# Designing a minibinder for a TNase-like domain-containing protein

The target is a TNase-like domain-containing protein from Alphaproteobacteria.

Target sequence: MFARHIMAICASMMIAPSAWAEEEKLPGPIPARVIRVVDGDTVTVRARIWLGQDVETSVRLSGIDTPEKRGKCEAERQAALQAEAFTAARAAPDSLVFLHDVIADKYGKRVVARILSAQGEDLGRALIAARLARPYDGGHKDGWCGN

Starting minibinder sequence: DEEDYEYMRLLLKMQKNRPKSNPADVNVILAVAEGMVNLIGRKLPEEKKEKYKEALELAKKALEKGEDFEKIREEILKVMEKIVEYAKKRL

Predicted complex (target, then binder):
Amino acid sequence: MFARHIMAICASMMIAPSAWAEEEKLPGPIPARVIRVVDGDTVTVRARIWLGQDVETSVRLSGIDTPEKRGKCEAERQAALQAEAFTAARAAPDSLVFLHDVIADKYGKRVVARILSAQGEDLGRALIAARLARPYDGGHKDGWCGN
Amino acid sequence: DEEDYEYMRLLLKMQKNRPKSNPADVNVILAVAEGMVNLIGRKLPEEKKEKYKEALELAKKALEKGEDFEKIREEILKVMEKIVEYAKKRL
């Protein structure tokens, strides 16, 4: 009595997900030299992305909402000016900063990132602590005009 | 120029309106003052720029030591007033 069990080995073809189909993100740290402060939540930098390779880009601070310089009320416009001065103190022109969690902005040639000082201070968190920015994760935005 | 003067004047005015009783407000005033020095850039003579940065660094160290923050606030505002006066003279 010979019962041979023929085991049909179905080789499951594992389809690896396309790694490049996901949004590209660079965790950092990426060293960068500040070129200029654009406003409270945006600076232009020269980032060292590789050995001897620099990229000039605008960096928008991730995870925060700031008042607009073209806001509808004087209070918002003035808060925007204070935020810009605060950012210039932390990310002074010609100073070294570090970019973290860098992603491309969907509409432009700029990136969205965290910016850390050489001492490790997170600029976005500092702005929130100074009440010159608010945390923002994509939900509803409150106004800046006190209504 | 006129835009620089208005910008610096408004920054100073906003800091003067901050409460005197809160050390956290003095830290914000200090940061705004440091930002004003950096934003005015090369329009401020290097000699004055270095002098104001040194004064603000002393104020920063005094705040970290927990010294009289109301007096430190006044010293920071004086630096900001000098920057505003310089911007006004360029009109």

All structures and outcomes below are computed predictions, and none has been measured in the laboratory.

1. With E34P, computed binding goes down sharply. Binder Glu34, in helix 2, only grazes the target's Ala89 and Arg90, yet the proline candidate has no reliable bound arrangement. Proline cannot donate the backbone hydrogen bond a helix needs, so it probably distorts helix 2. The starting design remains the template for further replacements.

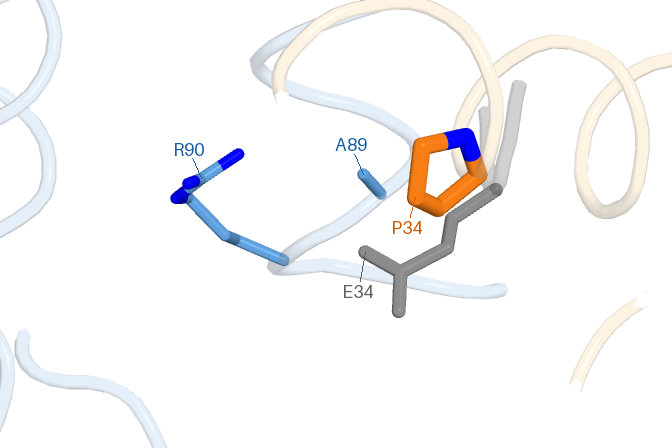
E34P near target Ala89 and Arg90, with the old side chain in gray, the new one in orange and target residues in blue. Each close-up shows one of several predicted models, with close polar atoms joined by dashes; a bond that most other predictions lack is treated as absent in the text.

2. V32F is a far poorer predicted binder. Val32, also in binder helix 2, lightly brushes target Gln82 and Ala85, and with phenylalanine the complex cannot be placed with confidence. Light contact need not mean spare room: the ring may crowd the target helix or the binder's own core. Val32 stays.

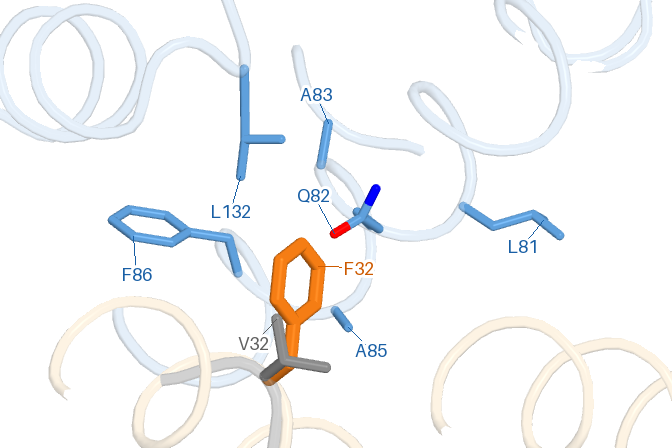
V32F overlaid on the template's pose, with target residues including Gln82, Ala85 and Phe86.

3. M14L is predicted to improve binding substantially. In binder helix 1, leucine rests against target Gln78 and Gln82 just as methionine did, and binder Leu10 gains contact with target Leu81. Leucine is shorter and less flexible than methionine, which may seat this helix more snugly. This candidate becomes the template.

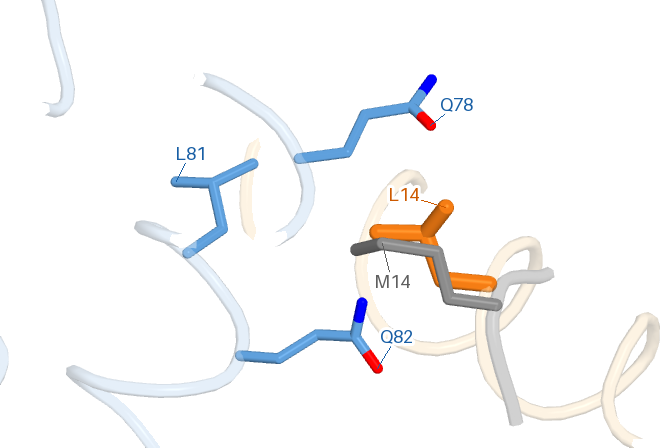
M14L beside target Gln78, Leu81 and Gln82.

4. R18Y underperforms badly in silico. Arg18 reaches from the binder loop after helix 1 to hydrogen-bond with target Gln82, whereas the tyrosine candidate yields no trustworthy complex. Tyrosine can form hydrogen bonds, but its rigid ring probably cannot reproduce arginine's reach and geometry. The template keeps Arg18.

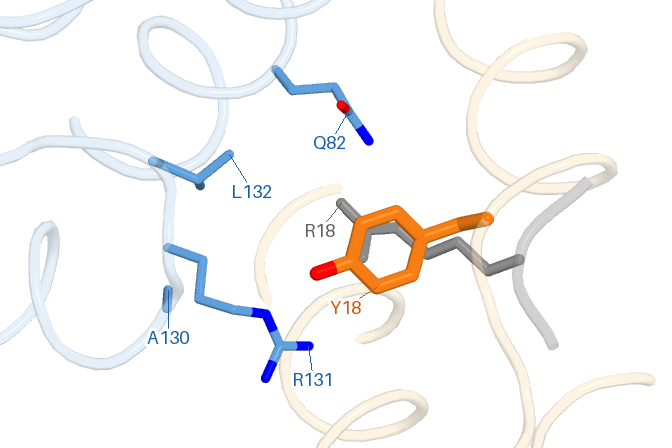
R18Y with target Gln82, Ala130, Arg131 and Leu132.

5. Computed binding goes down steeply with L14F. Binder Leu14 lies against target Gln78 and Gln82, and phenylalanine leaves the binder's placement uncertain. All three residues tried here are hydrophobic, so shape is the likely distinction, with a compact aliphatic group fitting better than a broad ring. Leu14 is retained.

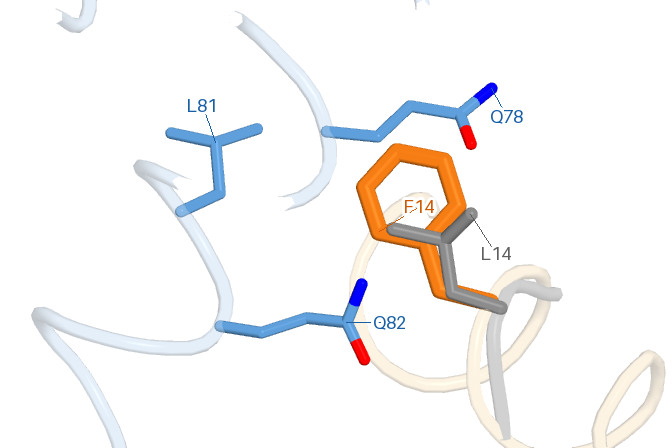
L14F next to target Gln78, Leu81 and Gln82.

6. L10I outperforms the template in silico. Leu10 in binder helix 1 touches target Leu81, and isoleucine keeps that contact while adding Gln78. The two side chains are the same size, but isoleucine branches closer to the backbone, which may suit the surface between these target residues. Ile10 is carried forward.

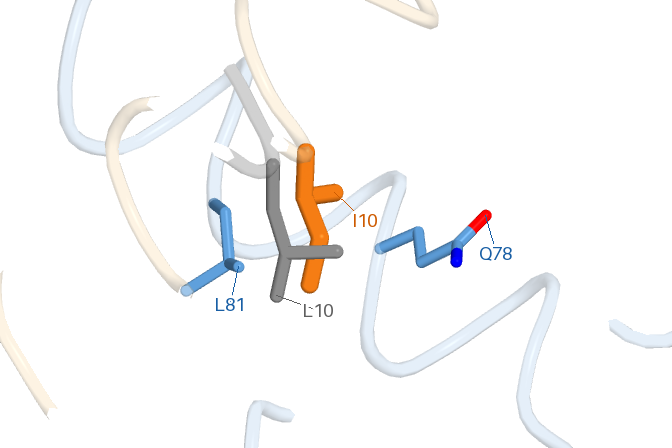
L10I alongside target Gln78 and Leu81.

7. R18I is predicted to impair binding severely. Isoleucine in the binder loop hardly reaches target Gln82 and cannot replace arginine's hydrogen bond. Binder Gln15 loses its own hydrogen bond to Gln82 as well, suggesting that Arg18 helps hold the neighboring contacts in position. The replacement is dropped.

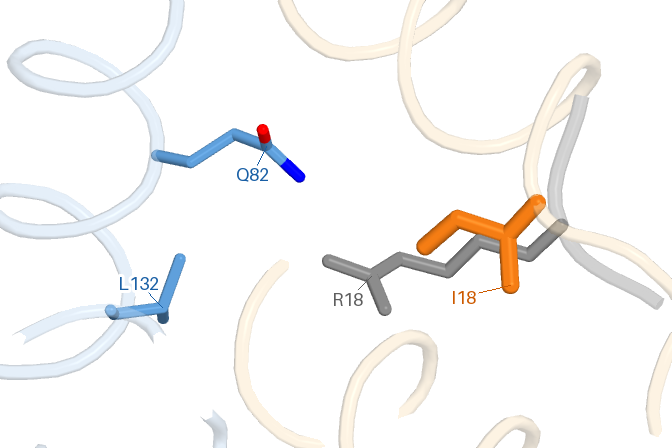
R18I with target Gln82 and Leu132.

8. A31S makes a better predicted binder. Ala31 in binder helix 2 sits against target Phe86; serine preserves this contact and adds a hydrogen bond to target Arg90. Its hydroxyl appears to supply a polar partner while adding little bulk beside the aromatic ring. Ser31 joins the template.

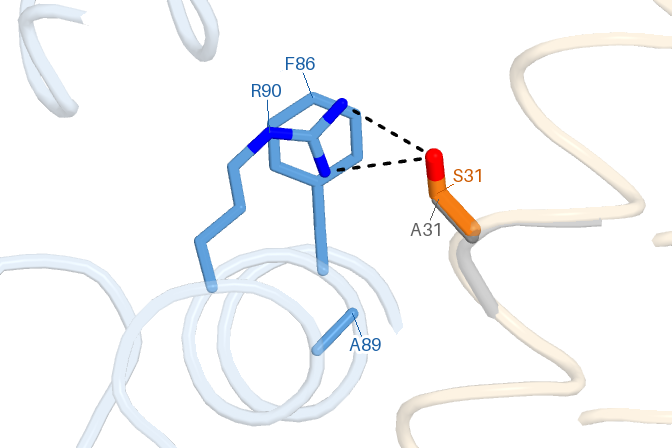
A31S facing target Phe86, Ala89 and Arg90.

9. For L58K, computed binding goes down by a wide margin. Position 58 is in binder helix 3, and neither leucine nor lysine makes lasting contact with the target, so the interface contacts do not explain the result. Leucine may help hold the binder's helices together, a job poorly suited to a charged side chain. Leu58 stays.

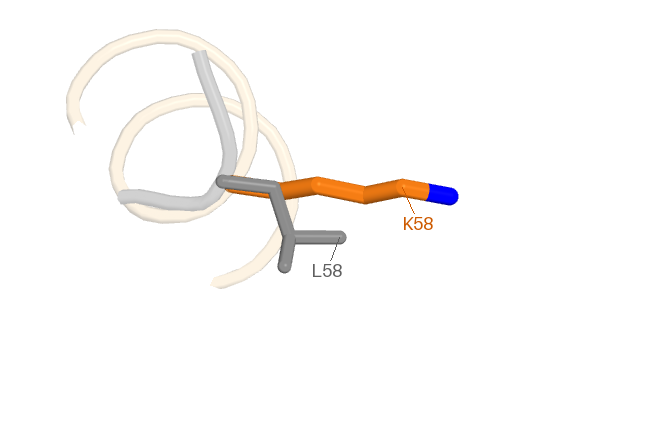
L58K, with no target residue close enough to be drawn.

10. R18M falls far short in silico, underperforming the template. The binder loop's arginine hydrogen-bonds to target Gln82, but methionine gives no dependable bound structure. Methionine is long and flexible without a comparable hydrogen-bond donor. Together with the tyrosine and isoleucine results, this suggests that the position needs both reach and a suitable polar tip. Arg18 remains.

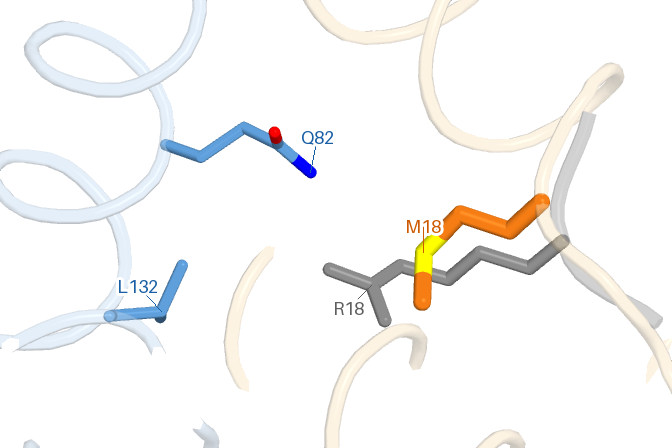
R18M near target Gln82 and Leu132.

11. With Y7K, computed binding goes up. Tyr7 in binder helix 1 contacts target Leu81 and Glu84 and hydrogen-bonds to the latter. Lysine still lies along Leu81 and now forms a salt bridge with Glu84. The charge pairing is chemically sensible, but the gain could also come from removing the bulky tyrosine. This candidate is the new template.

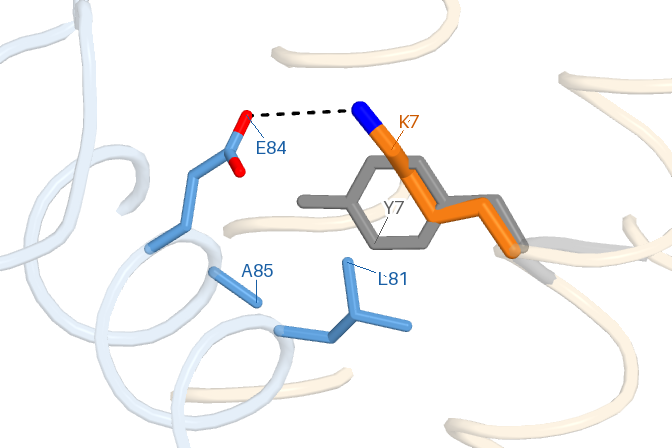
Y7K beside target Leu81, Glu84 and Ala85.

12. I10V leaves computed binding essentially unchanged. Valine at binder position 10 touches target Gln78 and Leu81, as isoleucine does. Both branch at the first side-chain carbon, unlike the original leucine, so that shape may matter more than isoleucine's extra carbon. With no clear gain, the template keeps Ile10.

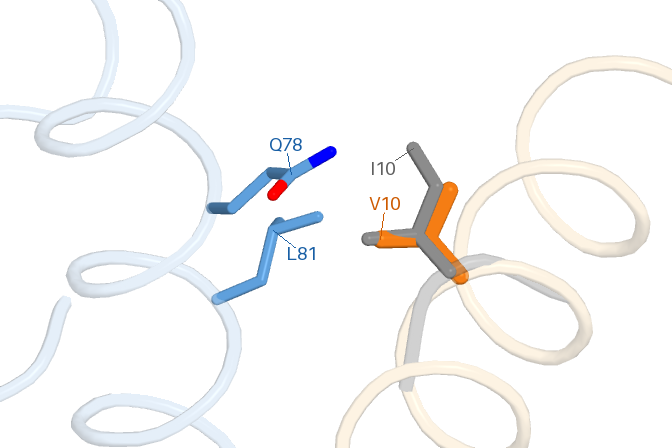
I10V against target Gln78 and Leu81.

13. Q15N performs on a par with the template in silico. At this position in binder helix 1, asparagine hydrogen-bonds to target Gln82 just as glutamine does. The amide apparently finds its partner even on a side chain one carbon shorter. Gln15 is kept.

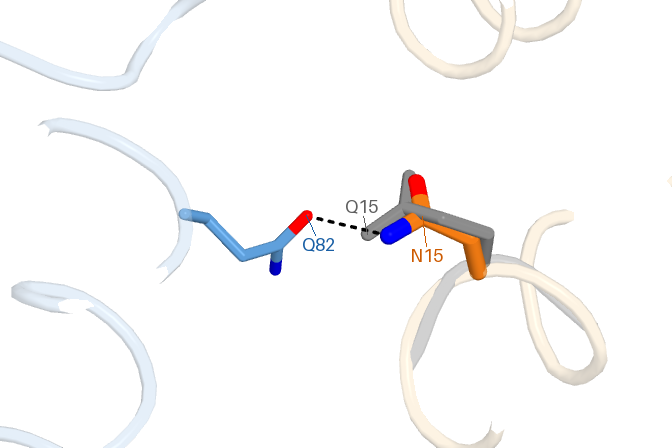
Q15N with target Gln82.

14. S31E is predicted to impair binding. Glutamate in binder helix 2 still contacts target Phe86 and turns serine's hydrogen bond to Arg90 into a salt bridge. However, binder Glu34 loses the contact it makes with target Ala89 in the template. The larger, charged side chain probably fits poorly beside Phe86, offsetting any benefit from pairing charges. Ser31 stays.

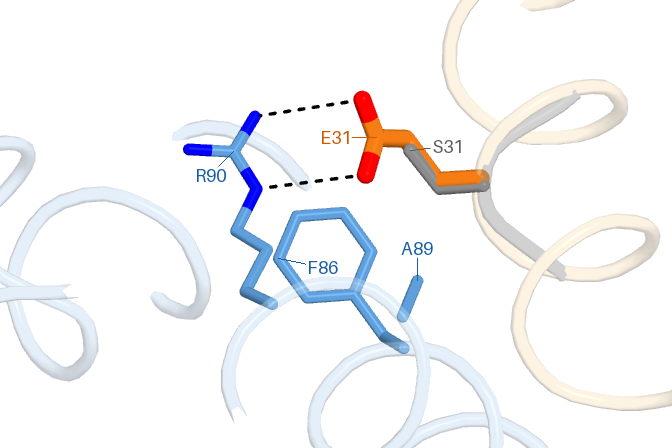
S31E near target Phe86, Ala89 and Arg90.

15. N38R is a poorer predicted binder. Asn38 in binder helix 2 hydrogen-bonds to the backbone of target Ala88 and touches Ala92. Arginine bonds to the backbone of Ala89 instead and contacts Ala89 and Ala92. Meanwhile, binder Lys7 loses its salt bridge to target Glu84, and binder Glu34 loses contact with Ala89. The long side chain may shift the binder where the short amide fits neatly, and it is not adopted.

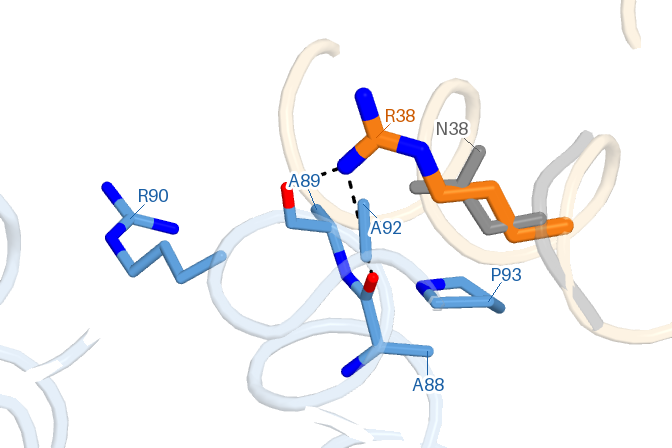
N38R among target Ala88, Ala89, Arg90, Ala92 and Pro93.

16. L11I has little effect on computed binding. Leu11 in binder helix 1 spans target Leu81, Gln82 and Ala85, while isoleucine contacts only Leu81; binder Glu34 also loses contact with target Ala89. The remaining hydrophobic contact may be enough, and the Glu34 contact seems dispensable. The template retains Leu11.

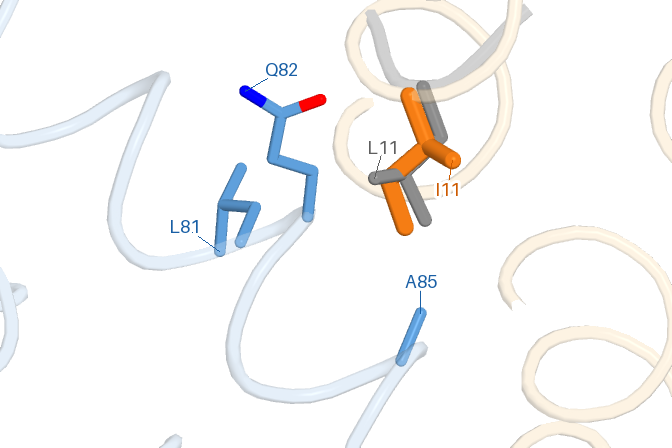
L11I facing target Leu81, Gln82 and Ala85.

17. K7H is about as good a predicted binder as the template. Histidine at binder position 7 keeps the contact with target Leu81 but makes no salt bridge to Glu84. The bridge alone is therefore unlikely to explain lysine's advantage over tyrosine. Both lysine and histidine may simply fit this partly polar site better than the larger aromatic residue. Lys7 remains.

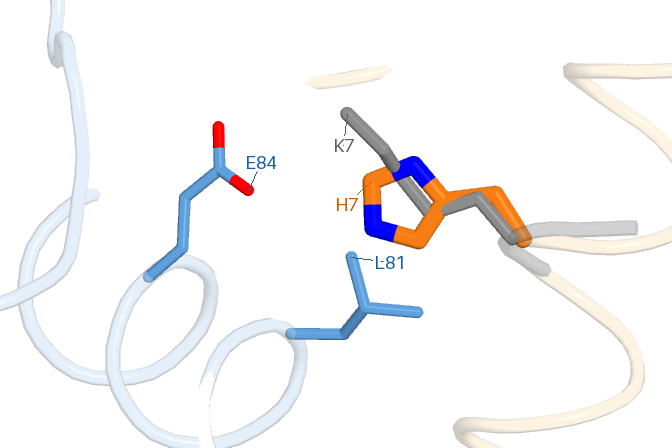
K7H beside target Leu81 and Glu84.

18. Q15M is predicted neither to improve nor to impair binding appreciably. Methionine at binder position 15 rests against target Gln82 in place of glutamine's hydrogen bond. Binder Val32 gains contact with target Ala85, while binder Val28 loses contact with target Ala130. These changes may balance out, and a hydrogen bond from position 15 appears optional. Gln15 stays.

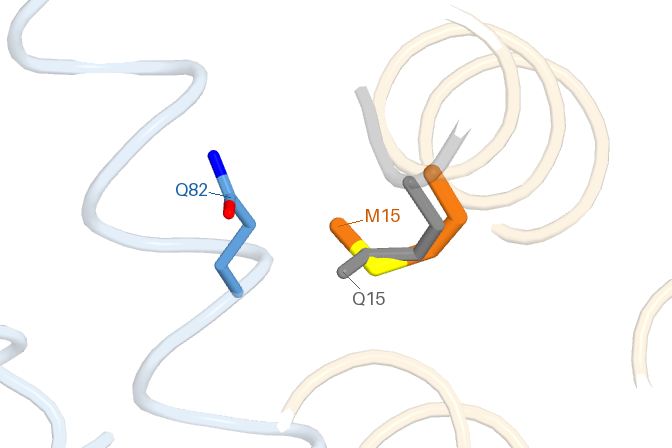
Q15M next to target Gln82.

19. With L39M, computed binding holds roughly steady. Leucine and methionine at this position in binder helix 2 both cover target Glu84, Ala85 and Ala88, suggesting that either aliphatic side chain suits this alanine-rich surface. Binder Lys7 loses its salt bridge to Glu84, another sign that the bridge is not essential. Leu39 is kept.

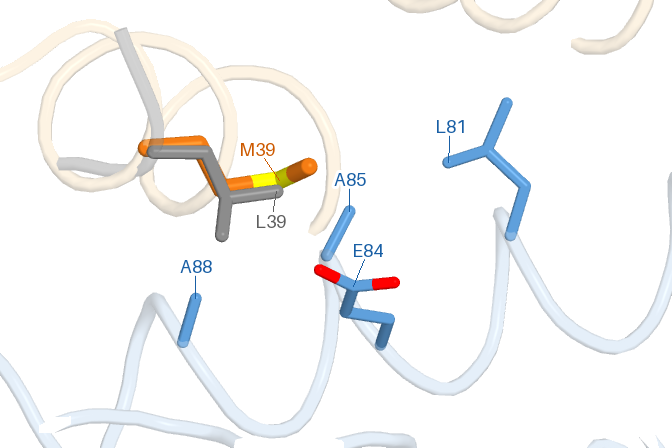
L39M with target Leu81, Glu84, Ala85 and Ala88.

The best design overall carries Y7K/L10I/M14L/A31S. It is a far better predicted binder than the starting design, and its interface is modelled with confidence.

Final minibinder sequence: DEEDYEKMRILLKLQKNRPKSNPADVNVILSVAEGMVNLIGRKLPEEKKEKYKEALELAKKALEKGEDFEKIREEILKVMEKIVEYAKKRL

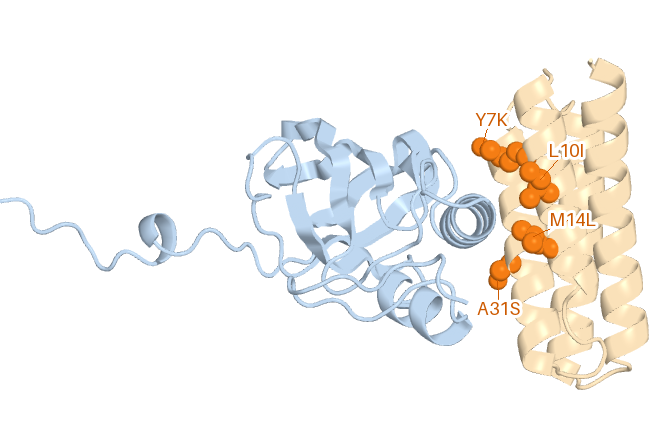
The whole final complex, with the target in pale blue, the binder in pale orange and the side chains changed by Y7K/L10I/M14L/A31S as orange spheres.

The predictions favor a binder that lays two helices along the target helix running from Gln78 to Arg90. In binder helix 1, they favor medium-sized aliphatic residues against target Gln78, Leu81 and Gln82: leucine at position 14, isoleucine or valine at 10, and leucine or isoleucine at 11. Position 7, beside target Leu81, does better with lysine or histidine than with tyrosine, with or without a salt bridge to Glu84. In the binder loop, Arg18 is strongly preferred as a hydrogen-bond partner for target Gln82, whereas position 15 accepts glutamine, asparagine or methionine.

In binder helix 2, the predictions favor a small hydroxyl side chain at position 31, between target Phe86 and Arg90, and a short amide at 38, bonding to the backbone of target Ala88. Leucine or methionine at 39 covers target Glu84, Ala85 and Ala88. Binder Val28 also touches target Ala130, though no replacement probes it directly.

The modelled results argue against phenylalanine at binder positions 14 and 32, larger charged residues at 31 and 38, and giving up Arg18. They also warn against changes that may disturb the binder's own fold, such as proline at 34 or lysine at 58, even where the original residue has little or no contact with the target.